Designing a minibinder against the terminase small subunit

Target, the terminase small subunit: MTEYKDLKMKCTKADPQEPFFTEGKEYDIIKNACGYGIMDNDGEVPEYGTTLFELEQYLNEFWDSKFKLVNIDERTKIRSVFQRTLVQYNKDIAYLQNSIRRNKSNISETQLAVIKVQREAIQELYDEIFKGGNE

Starting binder: MDESESSESFRERIEALFVKLKERLIKKVKEILENDNDDPDVVERLIKRYKFFDDLLDEIIEI

Folding the sequences together gives this model.
Amino acid sequence: MTEYKDLKMKCTKADPQEPFFTEGKEYDIIKNACGYGIMDNDGEVPEYGTTLFELEQYLNEFWDSKFKLVNIDERTKIRSVFQRTLVQYNKDIAYLQNSIRRNKSNISETQLAVIKVQREAIQELYDEIFKGGNE
Amino acid sequence: MDESESSESFRERIEALFVKLKERLIKKVKEILENDNDDPDVVERLIKRYKFFDDLLDEIIEI
Repeated sequence: MTEYKDLKMKCTKADPQEPFFTEGKEYDIIKNACGYGIMDNDGEVPEYGTTLFELEQYLNEFWDSKFKLVNIDERTKIRSVFQRTLVQYNKDIAYLQNSIRRNKSNISETQLAVIKVQREAIQELYDEIFKGGNE
Repeated sequence: MDESESSESFRERIEALFVKLKERLIKKVKEILENDNDDPDVVERLIKRYKFFDDLLDEIIEI
């Protein structure tokens, strides 16, 4: 079953005059009252389509950059879980660092030390699992 | 290289890495807590602090 949530719009070729698209980047597909779209690098929605096929067609017709609908594969889904998790750890660490700076709590320093080790373990897992760099 | 790795092989590798790194993580956290000499209550708190680690693995398995 193919739904827009299981797909991304991949920029297969980026035109140098269109810096709001990055070659190789897979853009999340959004749906709203205007239809289906993608949010470009600048946070704007350059095209809407009534269907996913129309969106792909319009992006390729009205822009010099090229696009293709792609399935989100298993590895990409797993990578996203790790990336989301690491972002949250970074936020939690920053919060605890600021809290310690203001309040000087020994319990908070222990929590910070533990959460840092946890983040390091998650990062190491991520690196080991996806050793092939950006693949 | 991992270019042709099957989904089953990929998942087995992920699970093995989780086990290995969880064991190391528990050891490091015990060192941070200094006075935790096999006290069951402290070990239980350590496990609770790593519930997200197990939750992460569970989320990946469900994919």

All structures and binding effects here are computed predictions that only experiments could confirm.

Trial 1. The binder takes tyrosine in place of both Asp2 and Ser7, and asparagine in place of Arg11. It scores far below the starting design, our first baseline. Ser7 and Arg11 hold the target's Glu74 by a hydrogen bond and a salt bridge. Neutral asparagine cannot supply that charge pairing, which may matter, but the variant has no reliable modelled structure.

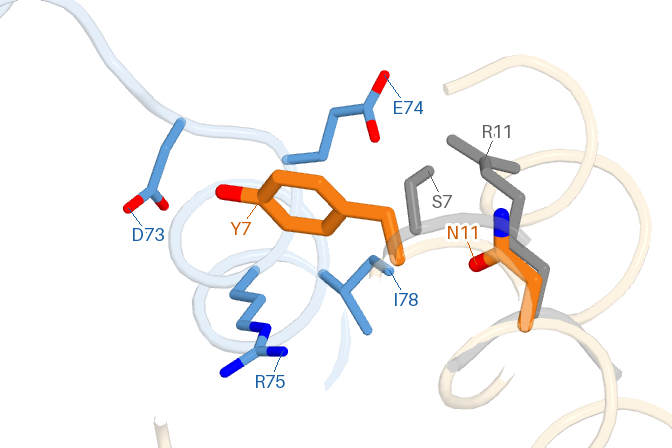
Tyrosine for Ser7 and asparagine for Arg11 near target Glu74 and Arg75, with old side chains gray, new ones orange and target residues blue. In every panel, a dashed line is a polar contact in that particular model; some don't hold up in repeat predictions, and the text doesn't count them.

Trial 2. Histidine in place of Ser7 and asparagine in place of Leu17 are predicted to diminish binding greatly. His7 keeps the hydrogen bond to target Glu74. Leu17 lies against target Leu125 and Glu128, whereas Asn17 reaches only Leu125, and the binder's Phe18 loses target Phe82. A polar amide may unsettle this largely nonpolar patch.

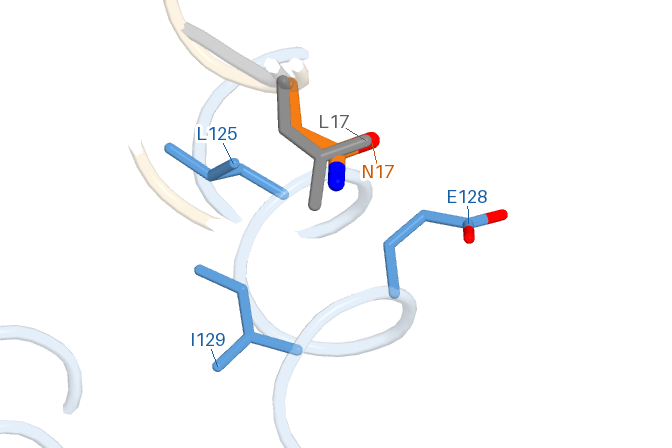
Asparagine for Leu17, beside target Leu125, Glu128 and Ile129.

Trial 3. With lysine in place of Leu17 and leucine in place of Arg49, the design scores far below the baseline. It cannot be placed reliably on the target. Putting a charge beside target Leu125 is a plausible cost, though inseparable from the change at Arg49, whose backbone hydrogen-bonds to target Gln118 from the second helix.

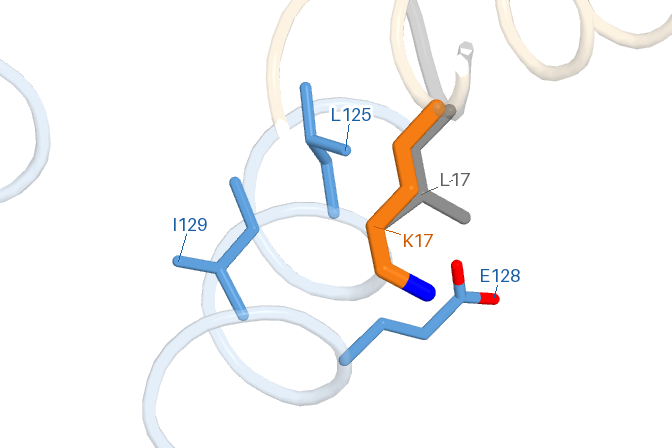
Lysine for Leu17, with target Leu125, Glu128 and Ile129.

Trial 4. The first helix receives isoleucine in place of Leu17, leucine in place of Lys28, and threonine in place of both Phe18 and Val29. Predicted binding diminishes sharply, and the new contacts are uncertain. Small, polar threonine probably substitutes poorly for Phe18 against target Phe82 and Leu125, or for Val29 against target Val114.

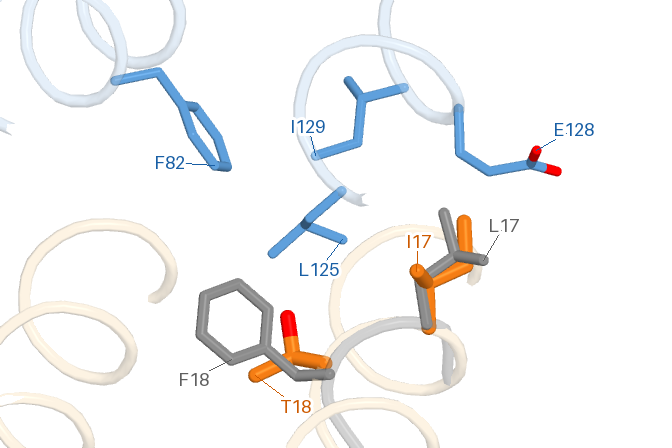
Isoleucine for Leu17 and threonine for Phe18, near target Phe82, Leu125 and Ile129.

Trial 5. Next come tyrosine in place of Asp2, asparagine in place of Glu5, histidine in place of Arg49 and valine in place of Leu56. The variant scores far below the baseline, with no dependable bound structure. Removing Glu5's salt bridge to target Arg75, or shortening the side chain that meets target Phe82 from position 56, could contribute.

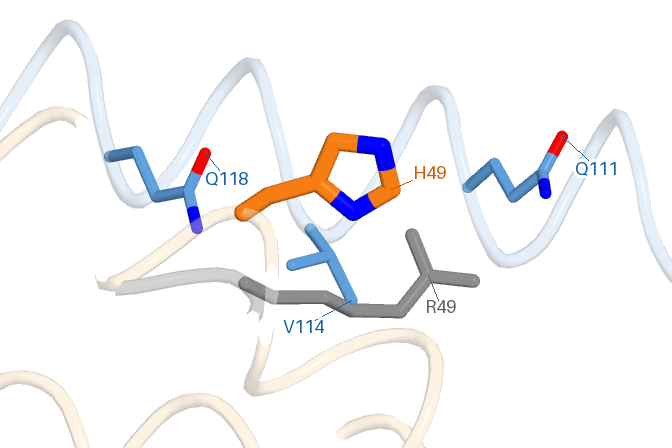
Histidine for Arg49, near target Gln111, Val114 and Gln118.

Trial 6. Aspartate in place of Phe10, methionine in place of Leu25 and leucine in place of Ile32 greatly diminish predicted binding. No trustworthy complex emerges. Positions 25 and 32, around target Val117, stay nonpolar, so suspicion falls on the small acid replacing a ring that rests on target Arg75, Ile78, Ile129 and Phe130.

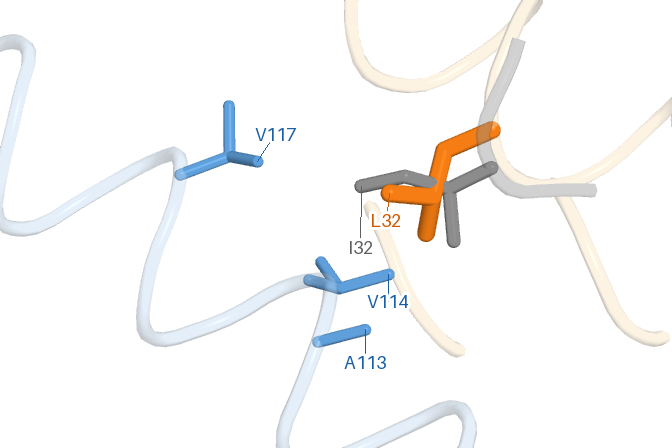
Leucine for Ile32, beside target Ala113, Val114 and Val117.

Trial 7. Lysine in place of Arg11, with methionine in place of both Asp36 and Arg49, is predicted to boost binding. Lys11 keeps the salt bridge to target Glu74 and also lies against it. Met36 reaches target Thr110, where aspartate had no lasting contact, and Met49 rests on target Gln118. Added nonpolar contact with the charge pair preserved may explain the gain. All three replacements enter the baseline.

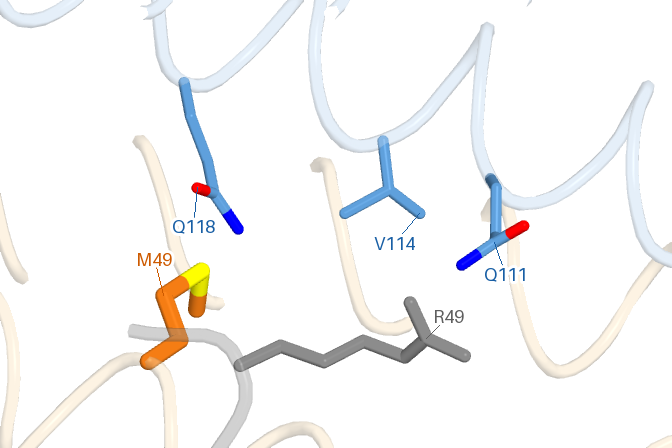
Methionine for Arg49, near target Gln111, Val114 and Gln118.

Trial 8. Carrying phenylalanine in place of Ser7 and valine in place of Ile63, the binder scores far below the new baseline. Val63 retains isoleucine's partners. Phe7 spreads over target Glu74, Arg75 and Ile78, but serine's hydrogen bond and Lys11's salt bridge disappear, as does Phe18's contact with target Phe82. The ring may crowd the polar contacts around Glu74.

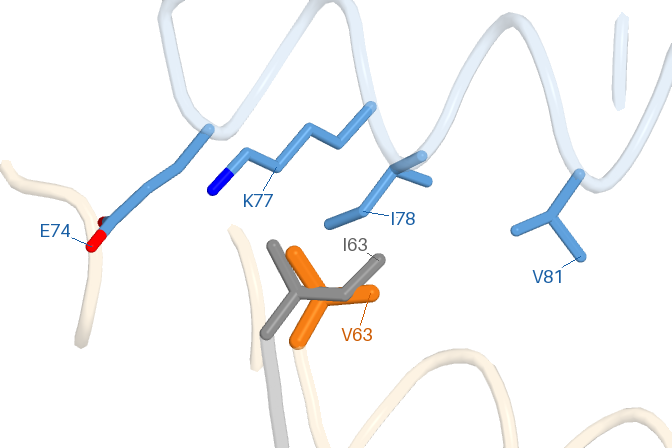
Valine for Ile63, beside target Glu74, Lys77 and Ile78.

Trial 9. Phenylalanine in place of Ser7 now accompanies arginine in place of Phe52, and the pair is predicted to diminish binding. Arg52 keeps the old contact with target Tyr89 and adds a salt bridge to target Asp92. However, Lys11 again loses its bridge to target Glu74, which suggests that Phe7 interferes there.

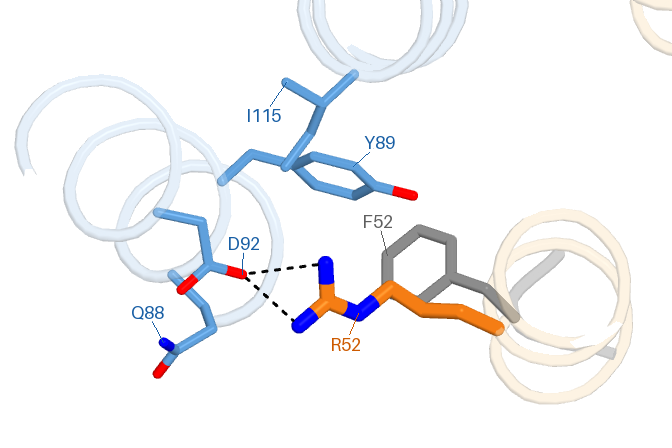
Arginine for Phe52 near target Tyr89 and Asp92, with the old binder overlaid on the new pose.

Trial 10. Lysine in place of Leu21, together with arginine in place of Phe52, scores above the baseline. Lys21 still touches target Ala121 and Leu125, and it forms salt bridges with target Glu124 and Glu128, while the binder's Arg24 gives up its bridge to Glu124. Arg52 again meets target Tyr89 and Asp92. Both sites seem to suit a long carbon chain ending in a positive charge, and both replacements are kept.

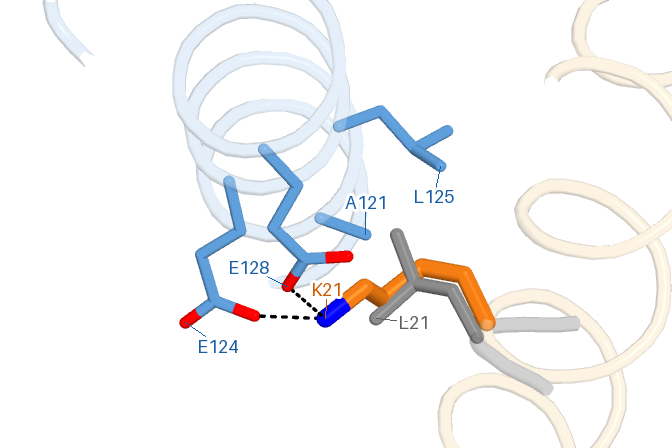
Lysine for Leu21, among target Ala121, Glu124, Leu125 and Glu128.

Trial 11. The replacements are glutamate in place of Phe10, arginine in place of Leu17 and phenylalanine in place of the loop residue Asp39. They are predicted to diminish binding severely, leaving the binder's position uncertain. Leu17 and Asp39 only graze the target in this baseline, so the likeliest cost is exchanging Phe10's ring for a charge beside target Ile78 and Ile129.

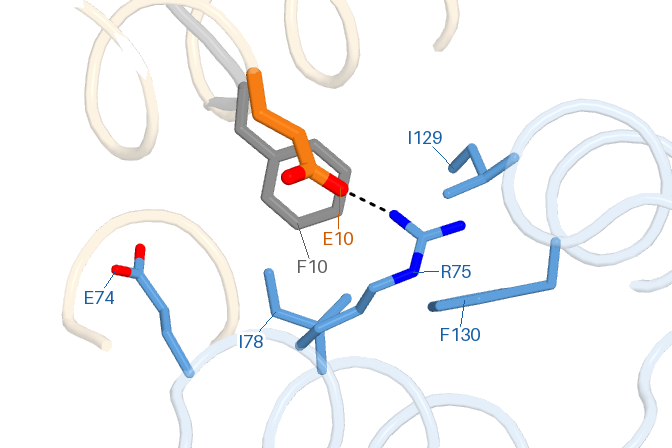
Glutamate for Phe10, near target Arg75, Ile78, Ile129 and Phe130.

Trial 12. With glycine in place of Lys11 and tryptophan in place of Val42, the design scores far below the baseline and yields no convincing complex. Glycine removes the salt bridge to target Glu74 and tends to destabilize helices. Val42 only brushes target Ile107, and whether tryptophan fits there is unknown.

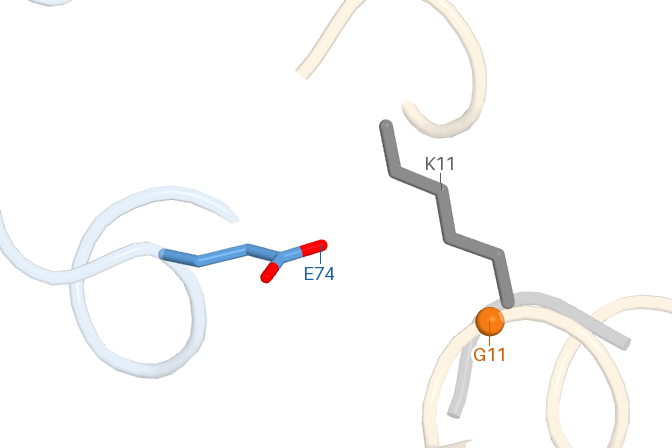
Glycine for Lys11, opposite target Glu74.

Trial 13. The first helix takes leucine in place of Phe10, valine in place of Lys11, alanine in place of Leu25 and arginine in place of Lys28. Predicted binding diminishes greatly. Leu10 misses target Ile129, Val11 cannot pair with target Glu74, and Ala25 scarcely reaches target Val117, although Arg28 still touches it. Together, the smaller side chains appear to leave the interface underfilled.

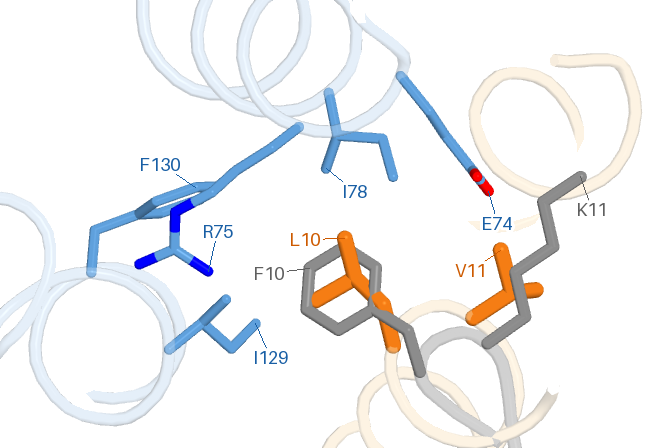
Leucine for Phe10 and valine for Lys11, near target Glu74, Ile78 and Ile129.

Trial 14. Serine in place of Met1, phenylalanine in place of Leu46, threonine in place of Leu56 and valine in place of Ile63 are predicted to boost binding. Phe46 meets target Thr110 and Gln111, where leucine had no stable partner. Thr56 stays against target Thr85 and Ile122 and adds a hydrogen bond to Thr85. These seem the likeliest contributors, since Ser1 makes no lasting contact and Val63 keeps the same partners. All four join the baseline.

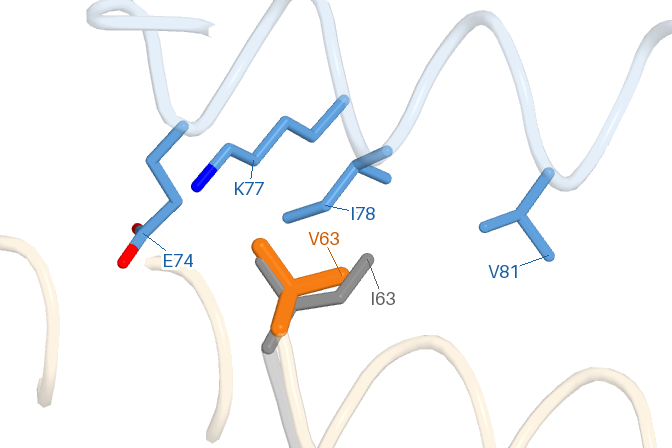
Valine for Ile63, with target Glu74, Lys77, Ile78 and Val81.

Trial 15. This variant has aspartate in place of Leu17, methionine in place of Phe18, isoleucine in place of Phe53 and leucine in place of Glu59. It scores far below the baseline, and its contacts cannot be assigned. Possible costs include removing both rings from target Ile122 and Leu125, putting an acid beside target Ile129, and losing Glu59's salt bridge to target Arg84.

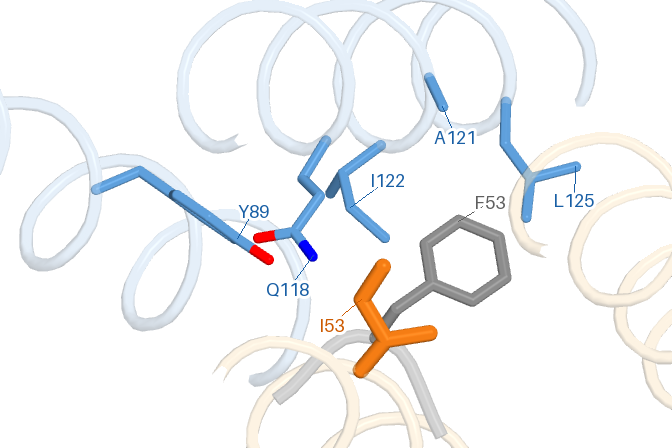
Isoleucine for Phe53, near target Tyr89, Ile122 and Leu125.

Trial 16. Glutamine in place of Arg52 and histidine in place of Glu59 sharply diminish predicted binding. Gln52 loses arginine's hold on target Thr85, Gln88, Tyr89 and Asp92. His59 only skims target Val81 and makes no salt bridge to target Arg84. The second helix probably depends on one or both of these charged residues.

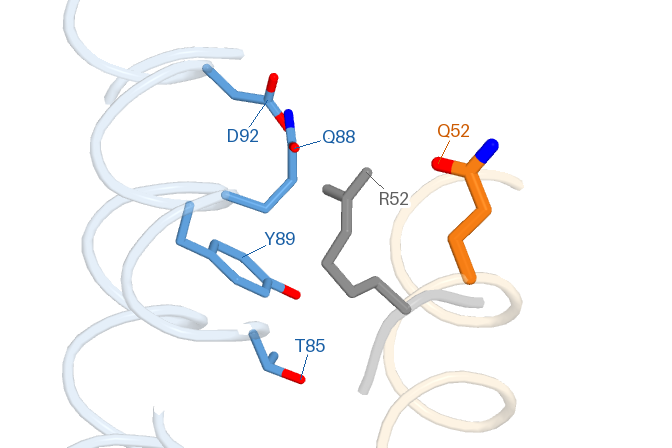
Glutamine for Arg52, facing target Thr85, Gln88, Tyr89 and Asp92.

Trial 17. With phenylalanine in place of Asp38, serine in place of Asp39 and leucine in place of Tyr50, the design scores about level with the baseline. From the loop, Phe38 covers target Asn106, Ile107 and Thr110, while Leu50 meets target Gln118. Yet Met36 loses target Thr110, and Arg52 loses target Thr85 and Gln88. Gains and losses may cancel, and the baseline stands.

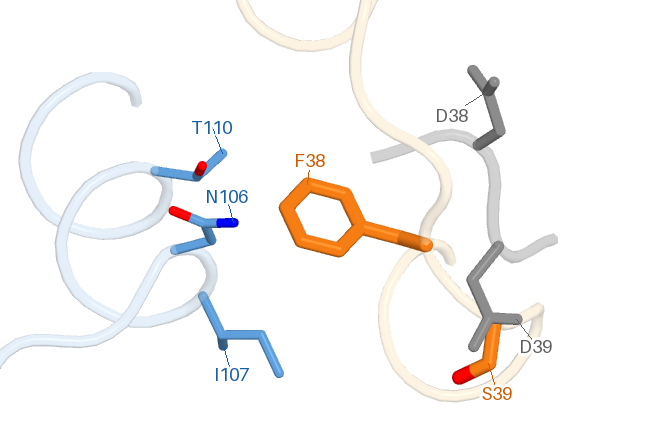
Phenylalanine for Asp38 and serine for Asp39 near target Asn106, Ile107 and Thr110, with the old binder overlaid on the new pose.

Trial 18. Valine in place of Glu5, isoleucine in place of Met36, leucine in place of Phe53 and serine in place of Glu59 are predicted to diminish binding greatly. Position 5 has no stable target partner before or after. Ile36 retains only target Thr110, Leu53 exchanges target Tyr89 and Leu125 for Gln118, and Ser59 loses the bridge to target Arg84. Shorter reach and the missing charge may both contribute.

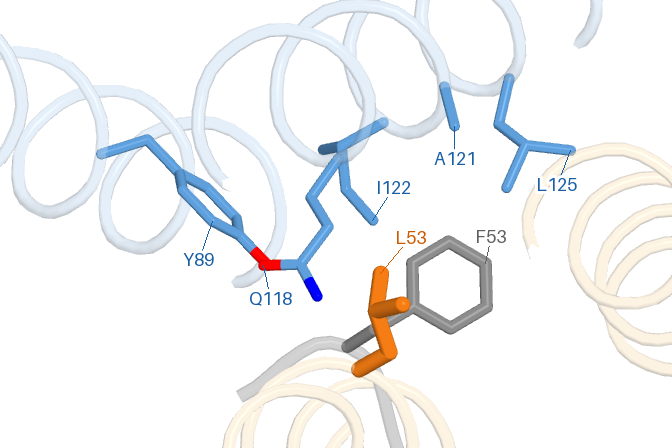
Leucine for Phe53, near target Tyr89, Gln118, Ile122 and Leu125.

Trial 19. Given phenylalanine in place of Leu25 and leucine in place of both Ile60 and Val63, the binder scores far below the baseline. Leu25 fits against target Val117, Gln118 and Ala121, while Ile60 and Val63 share target Ile78. All three positions stay nonpolar, so shape may be the problem, but no reliable structure is available to explain the result.

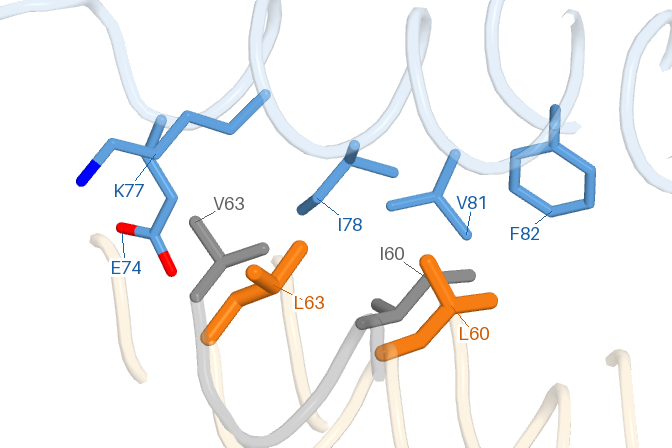
Leucine for both Ile60 and Val63, near target Lys77, Ile78, Val81 and Phe82.

The best design comes from trial 14 and carries the replacements of trials 7, 10 and 14. It scores far above the starting binder, and its interface is modelled with confidence.

Final binder: SDESESSESFKERIEALFVKKKERLIKKVKEILENMNDDPDVVERFIKMYKRFDDTLDEIIEV

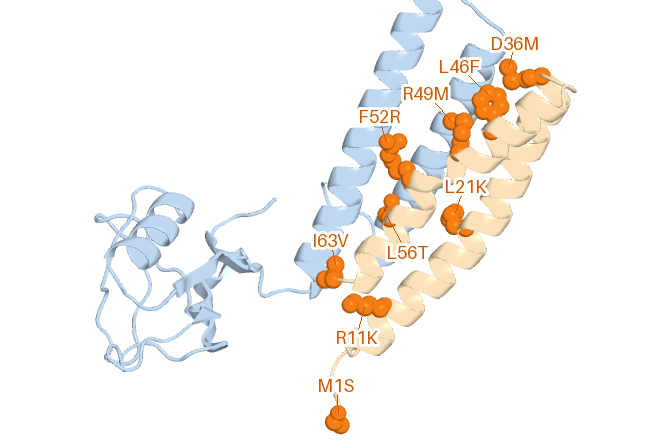
The whole final complex, with the target pale blue, the binder pale orange and side chains that differ from the start as orange spheres.

For this target, the predictions favor a closely fitted nonpolar core. The binder's Phe10, Ile14 and Leu17 cover the patch around target Ile78 and Ile129, the rings of Phe18 and Phe53 meet target Ile122 and Leu125, and Ile60 lies by target Val81 and Phe82. Leu25, Val29 and Ile32 follow the target helix past Val114 and Val117, while large nonpolar side chains at binder positions 36, 46 and 49 extend the contact toward target Thr110 and Gln111.

Around that core, the predictions favor matched polar partners: long positive side chains at binder position 11 for target Glu74, at 21 for target Glu124 and Glu128, and at 52 for target Asp92, plus glutamate at 59 for target Arg84. Small hydroxyl side chains at binder positions 7 and 56 supply hydrogen bonds to target Glu74 and Thr85.

The predictions disfavor rings at binder position 7, polar or charged residues at 10 and 17, smaller substitutes for the core phenylalanines, and loss of the charges at 11, 52 and 59. Even conservative nonpolar replacements can accompany a large predicted loss. Because every trial changes several residues, each of these preferences remains an inference from combinations.